Designing a minibinder against 5-hydroxyisourate hydrolase

The site on 5-hydroxyisourate hydrolase poses a mixed chemical problem. Hydrophobic side chains on its strands lie beside loops rich in serine and glycine, so a binder has to cover greasy surface while accommodating polar groups and exposed backbone. All structures and binding effects here are computed, and none has been measured.

The target sequence: MEYKKLSSFSLLCIASLMAFRLQVISAHLSKEMNSRPPLTTHVLDISSGVPAANMSVSLYQFTNGKWDLLKESITNTDGRCQDLTSRGSIPSGIYKLQFQTQQYFERRNTSSFFPFVEVVFNLNSQQEHYHVPLLLSPYGYSTYRGS

The starting binder, 64 residues long: SEDEEQERQIKVNIAAIQEAIERIEREPANGKKGKKDQRKRLKYLRDHKEELEEELREVQRRMQ

Modelled complex:
């Protein structure tokens, strides 16, 4: 019976095509993972239960004893900044986000305690992504490292 | 450890969002527009609480 010879050849061809497809899928997934911005934030106005939209946010890097401004941005209608960093990697180092929280609360006719809020953190360029949100109330805030 | 501290901080933020949810649930909502706005705010907070809960589970998995 010769059908075993055809089956073996067919199985090798199928396995090769499956391995190639898995390699293509894996490469595509890796590219999409690498397209995430290195740094994101989200400002939640938890006292009001809304995104903190239209808030000025600035990114600085600490170099040689100084804070160097890298980017000025504004939170969108979802309370997020879409453009804090260029696409690609960001160098390891010490960074801060400065949130103009008093200006935000003033536009909402709300007294607040902090003239602005800063979150200072380390970035490691070997990490593909950092998320640094701000859960904000007029007289208190919290933050954490998200994903 | 880093994971243990991250777990603690995520729990603190989950609790803060939960307190806000409960507070907003107790607010009176004026009319149809007020009730719609309250539902939108609660959905926003609940969605973000779920996001934090997913992050917490991931951290806890790394610690196992």
């Amino acid at each position: 019976m010769e059908y075993k010879k055809l089956s073996s050849f067919s199985l090798l061809c199928i396995a090769s095509l499956m391995a190639f497809r898995l390699q293509v899928i894996s490469a595509h997934l890796s590219k999409e993972m690498n397209s995430r911005p290195p740094l994101t934030t989200h400002v939640l106005d938890i006292s009001s239960g809304v995104p903190a939209a239209n808030m000025s946010v600035s990114l600085y890097q600490f170099t040689n004893g100084k804070w160097d401004l890298l980017k000025e941005s504004i939170t969108n209608t979802d309370g997020r900044c879409q453009d804090l960093t260029s696409r690609g990697s960001i160098p390891s180092g010490i960074y801060k986000l400065q949130f103009q929280t008093q200006q935000y609360f003033e536009r909402r006719n709300t007294s607040s305690f902090f003239p602005f809020v800063e979150v200072v953190f380390n970035l490691n360029s070997q990490q593909e992504h950092y998320h640094v949100p701000l859960l904000l109330s007029p007289y208190g805030y919290s933050t954490y490292r998200g994903s | 450890s880093e994971d243990e501290e991250q777990e603690r901080q995520i729990k603190v933020n989950i609790a803060a969002i939960q307190e806000a949810i409960e507070r907003i649930e107790r607010e009176p909502a004026n009319g149809k527009k007020g009730k719609k706005d309250q539902r939108k705010r609660l959905k926003y907070l609940r969605d973000h609480k779920e996001e934090l809960e997913e992050e917490l589970r991931e951290v806890q998995r790394r610690m196992q």

Two binder helices face the site. Each step makes one mutation in the parent sequence, meaning the best design so far, and is compared with it.

1. How does Glu51Ala fare against the target? About as well as the parent, by prediction. On the binder's second helix, Glu51 only grazes the target's Arg80, and alanine makes no lasting contact. Binder Ile10 also loses touch with target Tyr144, at no evident cost. The parent stays.

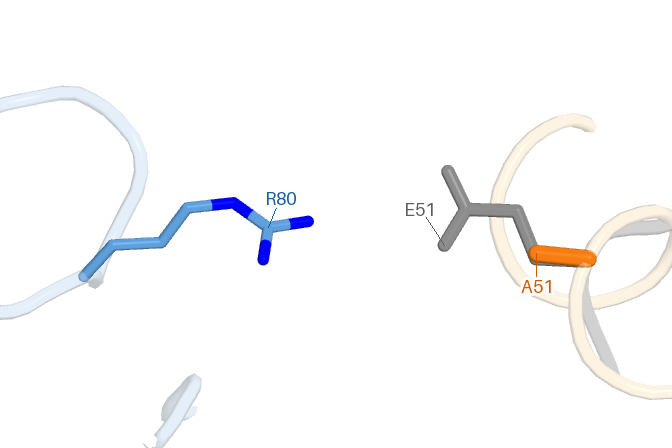
Glu51Ala beside target Arg80, with the old side chain in gray, the new one in orange and target residues in blue. Each close-up shows one of several predicted models, with close polar atoms joined by dashes; the text counts only contacts that most of the models share.

2. Would Arg41Thr be a setback? Yes, predicted binding worsens sharply. Arg41, on the second helix, hydrogen-bonds to the backbone of target Ser48 and lies against Gly49 and Val50. With threonine, the binder cannot be placed reliably. A short, branched side chain probably cannot reach across to this loop.

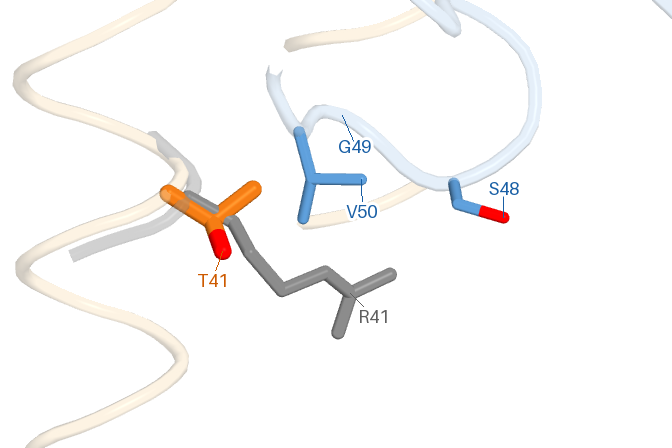
Arg41Thr with target Ser48, Gly49 and Val50.

3. Does Tyr44Glu enhance affinity? No, computed affinity is greatly diminished. The binder's Tyr44, also on the second helix, hydrogen-bonds to target His42 and covers His42, Leu44, Gly49, Val50 and Pro51. Glutamate keeps only Pro51, although binder Leu45 now meets target Leu44. A flexible, charged group seems a poor cover for this largely nonpolar patch.

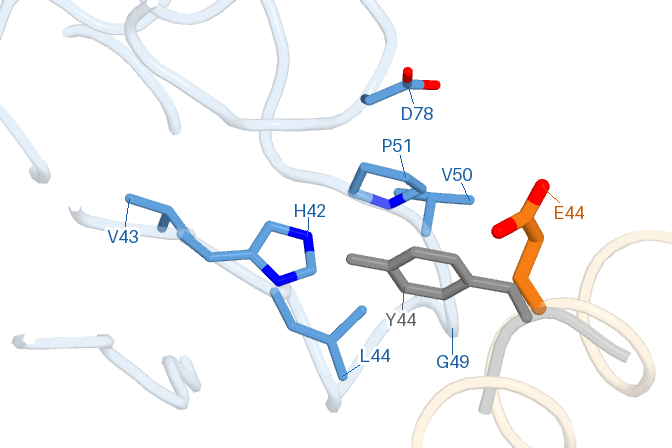
Tyr44Glu with target His42, Leu44, Gly49, Val50 and Pro51.

4. Is Tyr44His better, worse or a tie? Worse, in the model. Histidine retains the target's Leu44, Val50 and Pro51 but gives up His42 and Gly49, while binder Ile17 and Leu45 pick up target Leu44. A smaller, more polar ring appears to replace tyrosine only in part.

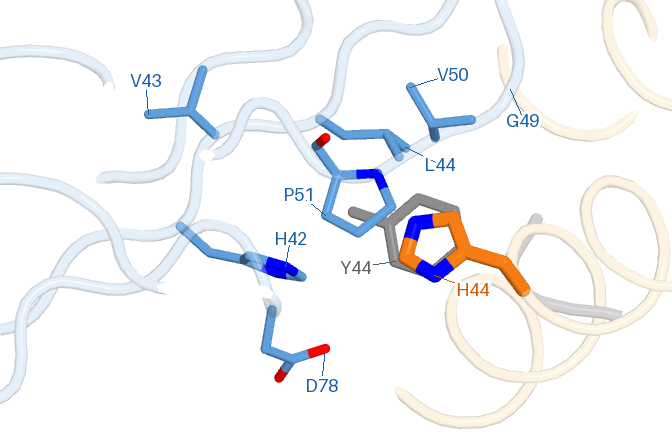
Tyr44His with target His42, Leu44, Gly49, Val50 and Pro51.

5. How does Ile17Phe compare with the parent? It is predicted to do about equally well. On the first helix, Ile17 touches target Leu135, and phenylalanine extends this to Leu44 and Ile46. Binder Glu55 gains a hydrogen bond to target Ser147, but the binder's Glu2 and Ile10 lose their salt bridge to Arg145 and contact with Tyr144, respectively. Gains and losses may cancel, and Ile17 stays.

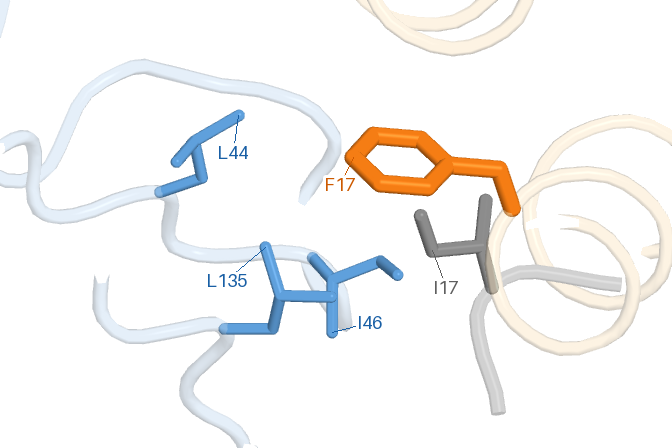
Ile17Phe with target Leu44, Ile46 and Leu135.

6. Would Leu52Val set the binder back? No, it is a predicted advance. Leu52, on the second helix, rests against target Tyr144, which valine only brushes. Binder Gln6 gains a hydrogen bond to the backbone of target Gly146, while binder Ile17 and His48 lose hydrophobic contacts. The smaller side chain may let the helices settle differently, though the contacts offer no clear explanation. Val52 joins the parent sequence.

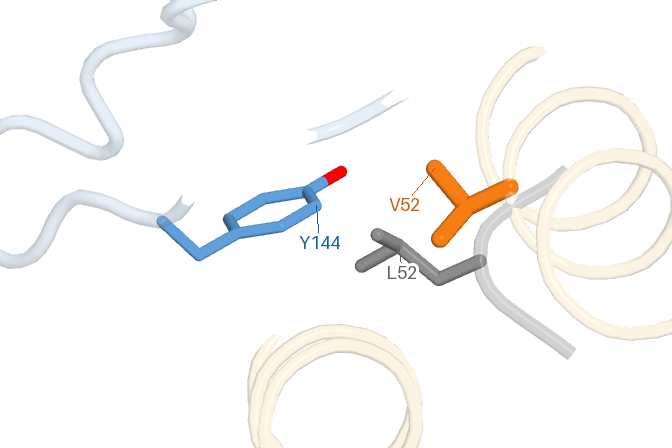
Leu52Val beside target Tyr144.

7. Does Ala29Pro raise affinity? No, modelled affinity is comparable. The position lies in a binder loop, where neither residue makes sustained contact with the target. The loop apparently tolerates proline's rigidity, and Ala29 is kept.

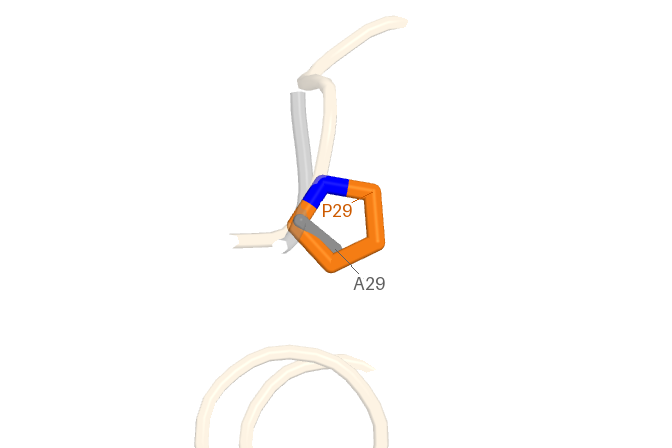
Ala29Pro, with no target residue close enough to be drawn.

8. Is Tyr44Ile a gain, a loss or a tie? A large predicted loss. Isoleucine touches only target Pro51, giving up the hydrogen bond to His42 and the contacts with Leu44, Gly49 and Val50. Binder Gln6 also loses its bond to target Gly146. Hydrophobicity alone looks insufficient, probably because a branched chain lacks the reach and flat face of a ring.

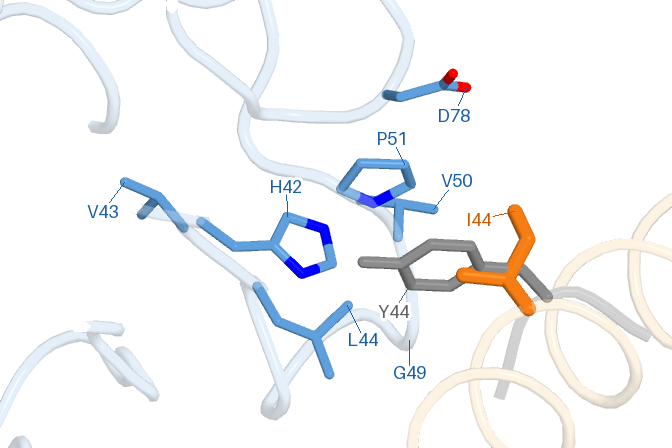
Tyr44Ile with target His42, Leu44, Gly49, Val50 and Pro51.

9. How does Arg23Trp fare? Worse than the parent, by computation. From the first helix, Arg23 hydrogen-bonds to the backbone of target Ile46 and Ser47 and leans against Ser47. Tryptophan finds no stable contact, so its bulk adds nothing at this loop. Binder Ile17 and His48 regain target Leu135 and Leu44, respectively, without rescuing the design.

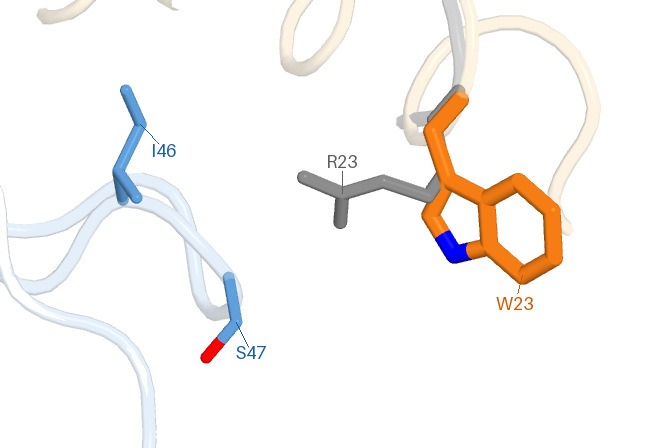
Arg23Trp with target Ile46 and Ser47.

10. Would Arg23Ser be a move backward? Yes, binding is expected to weaken. Serine also loses the arginine's hold on target Ile46 and Ser47, and binder Gln6 loses its bond to target Gly146. Serine is poor at stabilizing helices, which could matter apart from any lost contact.

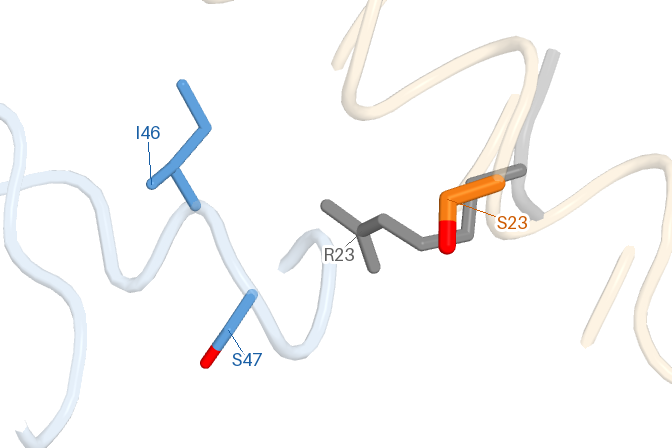
Arg23Ser with target Ile46 and Ser47.

11. Does Val52Ser improve affinity? No, predicted affinity falls. Valine's light touch on target Tyr144 disappears, even as binder His48 meets target Leu44 and binder Glu55 bonds to the backbone of target Ser147. Taken with leucine, this suggests that the position prefers a compact side chain that is still nonpolar.

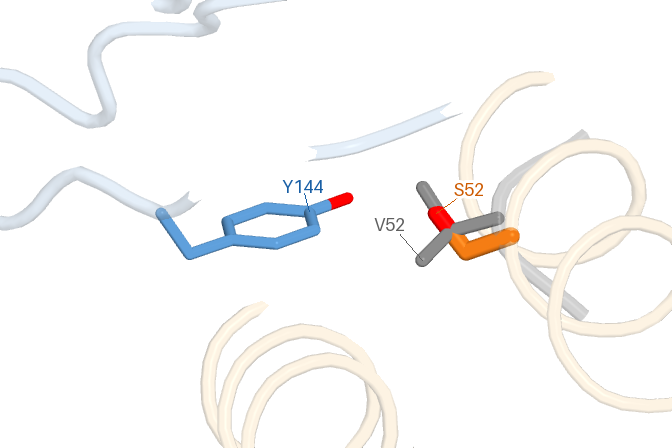
Val52Ser beside target Tyr144.

12. Does His48Gln come out better, worse or level? Better, in the prediction. On the second helix, His48 simply rests against target His42, whereas glutamine hydrogen-bonds to it and contacts Leu44. Binder Ile17 now engages target Leu44 and Leu135. In exchange, binder Tyr44 gives up its His42 bond and Leu44 contact, and binder Arg41 leaves target Val50. The flexible amide may be a better-placed partner for His42. Gln48 is carried forward alongside Val52.

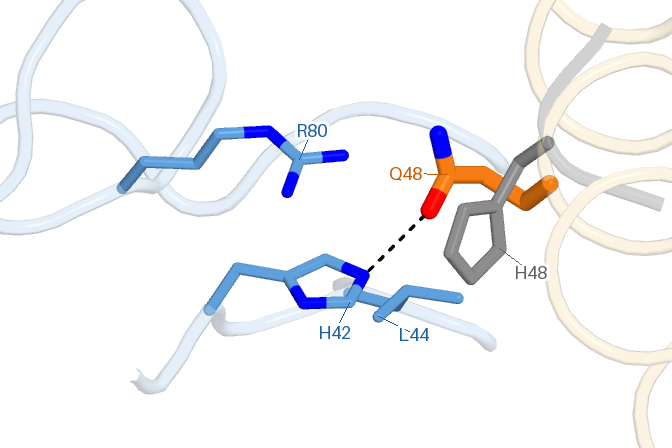
His48Gln with target His42, Leu44 and Arg80.

13. How does Asn13Lys perform against the new parent? It is modelled to bind less well. Asn13, on the first helix, fits against target Leu135 and Tyr144 and hydrogen-bonds to Ser142. Lysine touches all of these and Thr143 but forms no such bond, and binder Ile17 loses target Leu44 and Leu135. The long, charged chain may disturb a fit that suits a short amide.

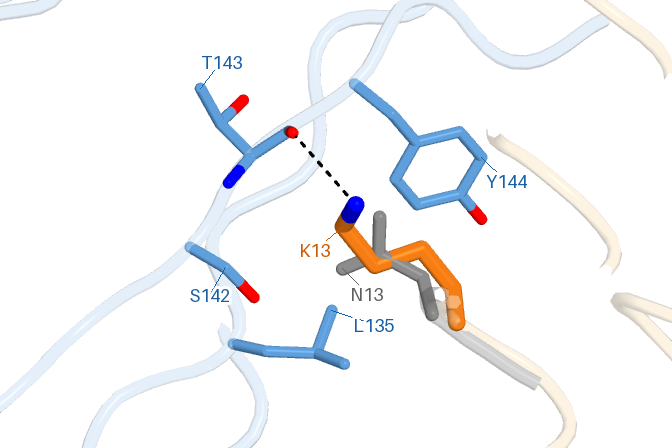
Asn13Lys with target Leu135, Ser142, Thr143 and Tyr144.

14. Would Arg23Glu cost the binder ground? No, the prediction is more like standing still. Like tryptophan and serine, glutamate makes no lasting target contact. Binder Leu45 gains target Ile46, and binder Ile17 loses target Leu44. The arginine's backbone bonds thus seem dispensable, at least in this parent, and the contacts do not explain why the replacements differ. Arg23 remains.

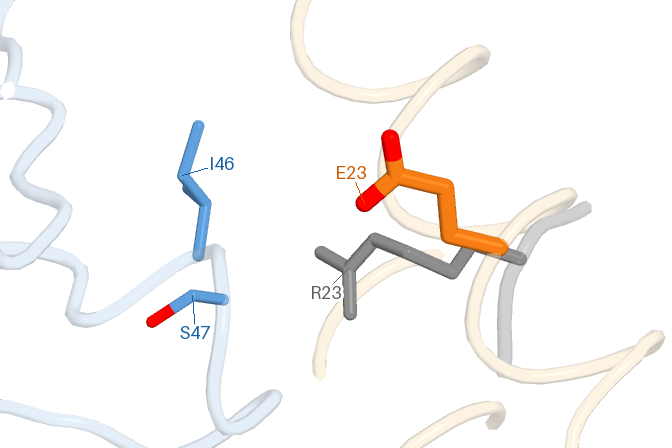
Arg23Glu with target Ile46 and Ser47.

15. Does Tyr44Phe strengthen affinity? No, computed affinity is similar. Phenylalanine keeps target Gly49, Val50 and Pro51 and adds Leu44, which binder Ile17 loses. The six-membered ring seems to be what counts, with the hydroxyl optional in a parent where Gln48 bonds to target His42. Tyrosine is retained.

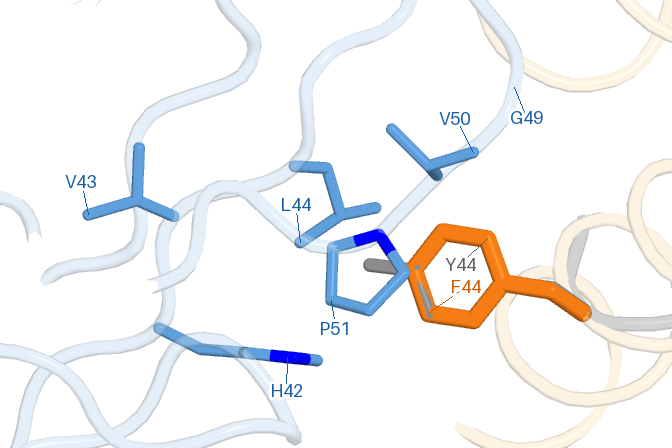
Tyr44Phe with target His42, Leu44, Gly49, Val50 and Pro51.

16. Is Arg41Glu a win, a loss or a draw? A predicted loss. Glutamate lies against target Ser48 and Gly49 but lacks arginine's hydrogen bond to the Ser48 backbone. It has no donor to offer a backbone carbonyl, so the position probably needs hydrogen-bonding ability as well as length.

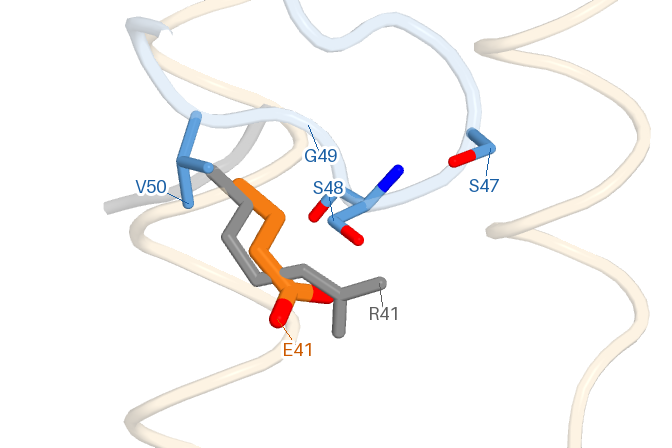
Arg41Glu with target Ser47, Ser48, Gly49 and Val50.

17. How does Glu58Asp measure up? About equally, in the model. Late in the second helix, Glu58 hydrogen-bonds to target Ser147, which the shorter aspartate scarcely reaches. This peripheral bond appears to be worth little, and the parent is unchanged.

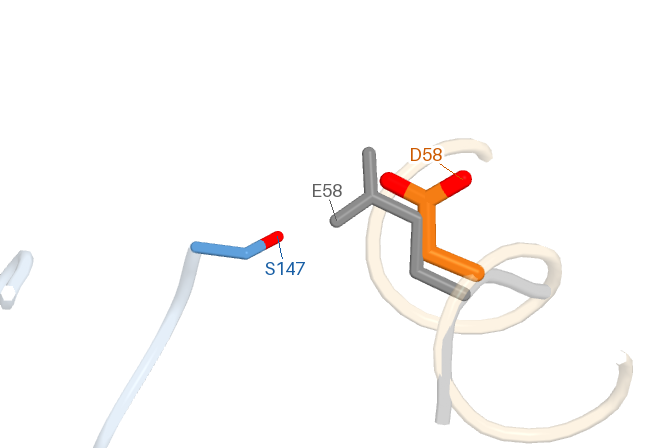
Glu58Asp beside target Ser147.

18. Would Ile24Met be a setback? No, predicted binding holds about level. Ile24, on the first helix, skims target Ser48 and Gly49, while methionine settles against Ser48. Binder Leu45 gains target Ile46 as binder Ile17 loses target Leu44. The exchange seems to bring no net benefit, so Ile24 stays.

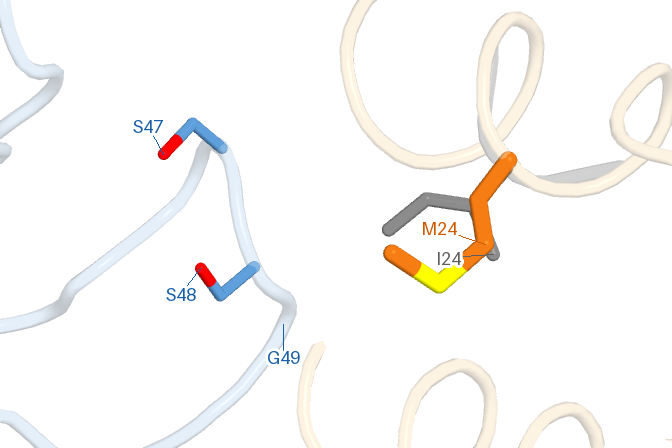
Ile24Met with target Ser47, Ser48 and Gly49.

19. Does Ile17Ser increase affinity? No, modelled affinity drops steeply. Isoleucine covers target Leu44 and Leu135, whereas serine only grazes Ile46, and binder Asn13 loses its bond to target Ser142. New hydrogen bonds from binder Tyr44 and Glu55 do not compensate. Since phenylalanine is tolerated, this hydrophobic patch likely needs a sizeable nonpolar partner.

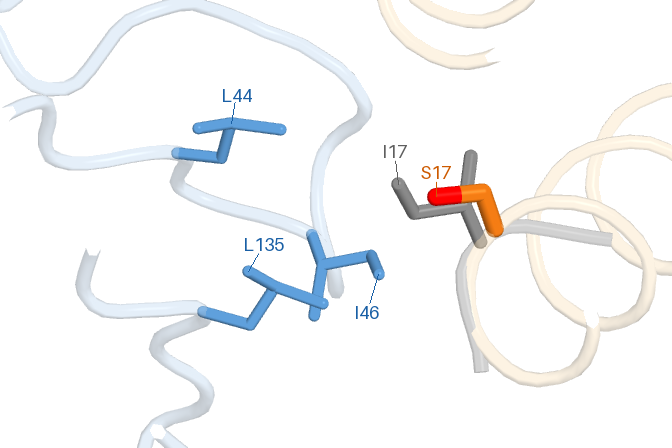
Ile17Ser with target Leu44, Ile46 and Leu135.

The best design carries Leu52Val and His48Gln. It is predicted to bind far better than the starting binder, and its interface is modelled with confidence.

Its sequence: SEDEEQERQIKVNIAAIQEAIERIEREPANGKKGKKDQRKRLKYLRDQKEEVEEELREVQRRMQ

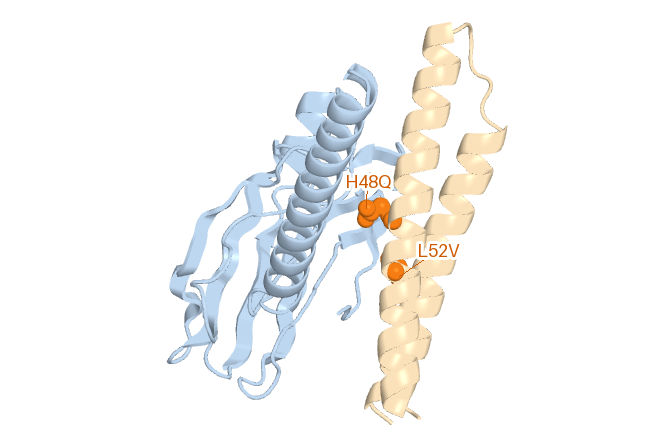
The final complex, with the target in pale blue, the binder in pale orange and the side chains that differ from the start as orange spheres.

What does this target want from a binder? The predictions favor nonpolar cover for its strands: tyrosine or phenylalanine at binder position 44 over target Gly49, Val50 and Pro51, and isoleucine or phenylalanine at position 17 against target Leu44 and Leu135. Around these, they favor well-placed hydrogen bonds, from binder Arg41 to the target's Ser48 backbone, Gln48 to its His42 and Asn13 to its Ser142. Near target Tyr144, binder position 52 does best with compact, nonpolar valine.

The same predictions argue against glutamate, histidine or isoleucine at binder position 44, serine at 17 or 52, lysine at 13, and threonine or glutamate at 41. Position 23 accepts arginine or glutamate, but does worse with tryptophan or serine. Positions 24, 29, 51 and 58 tolerate the mutations tried, which suggests that the fit at the central positions deserves attention before extra contacts at the rim.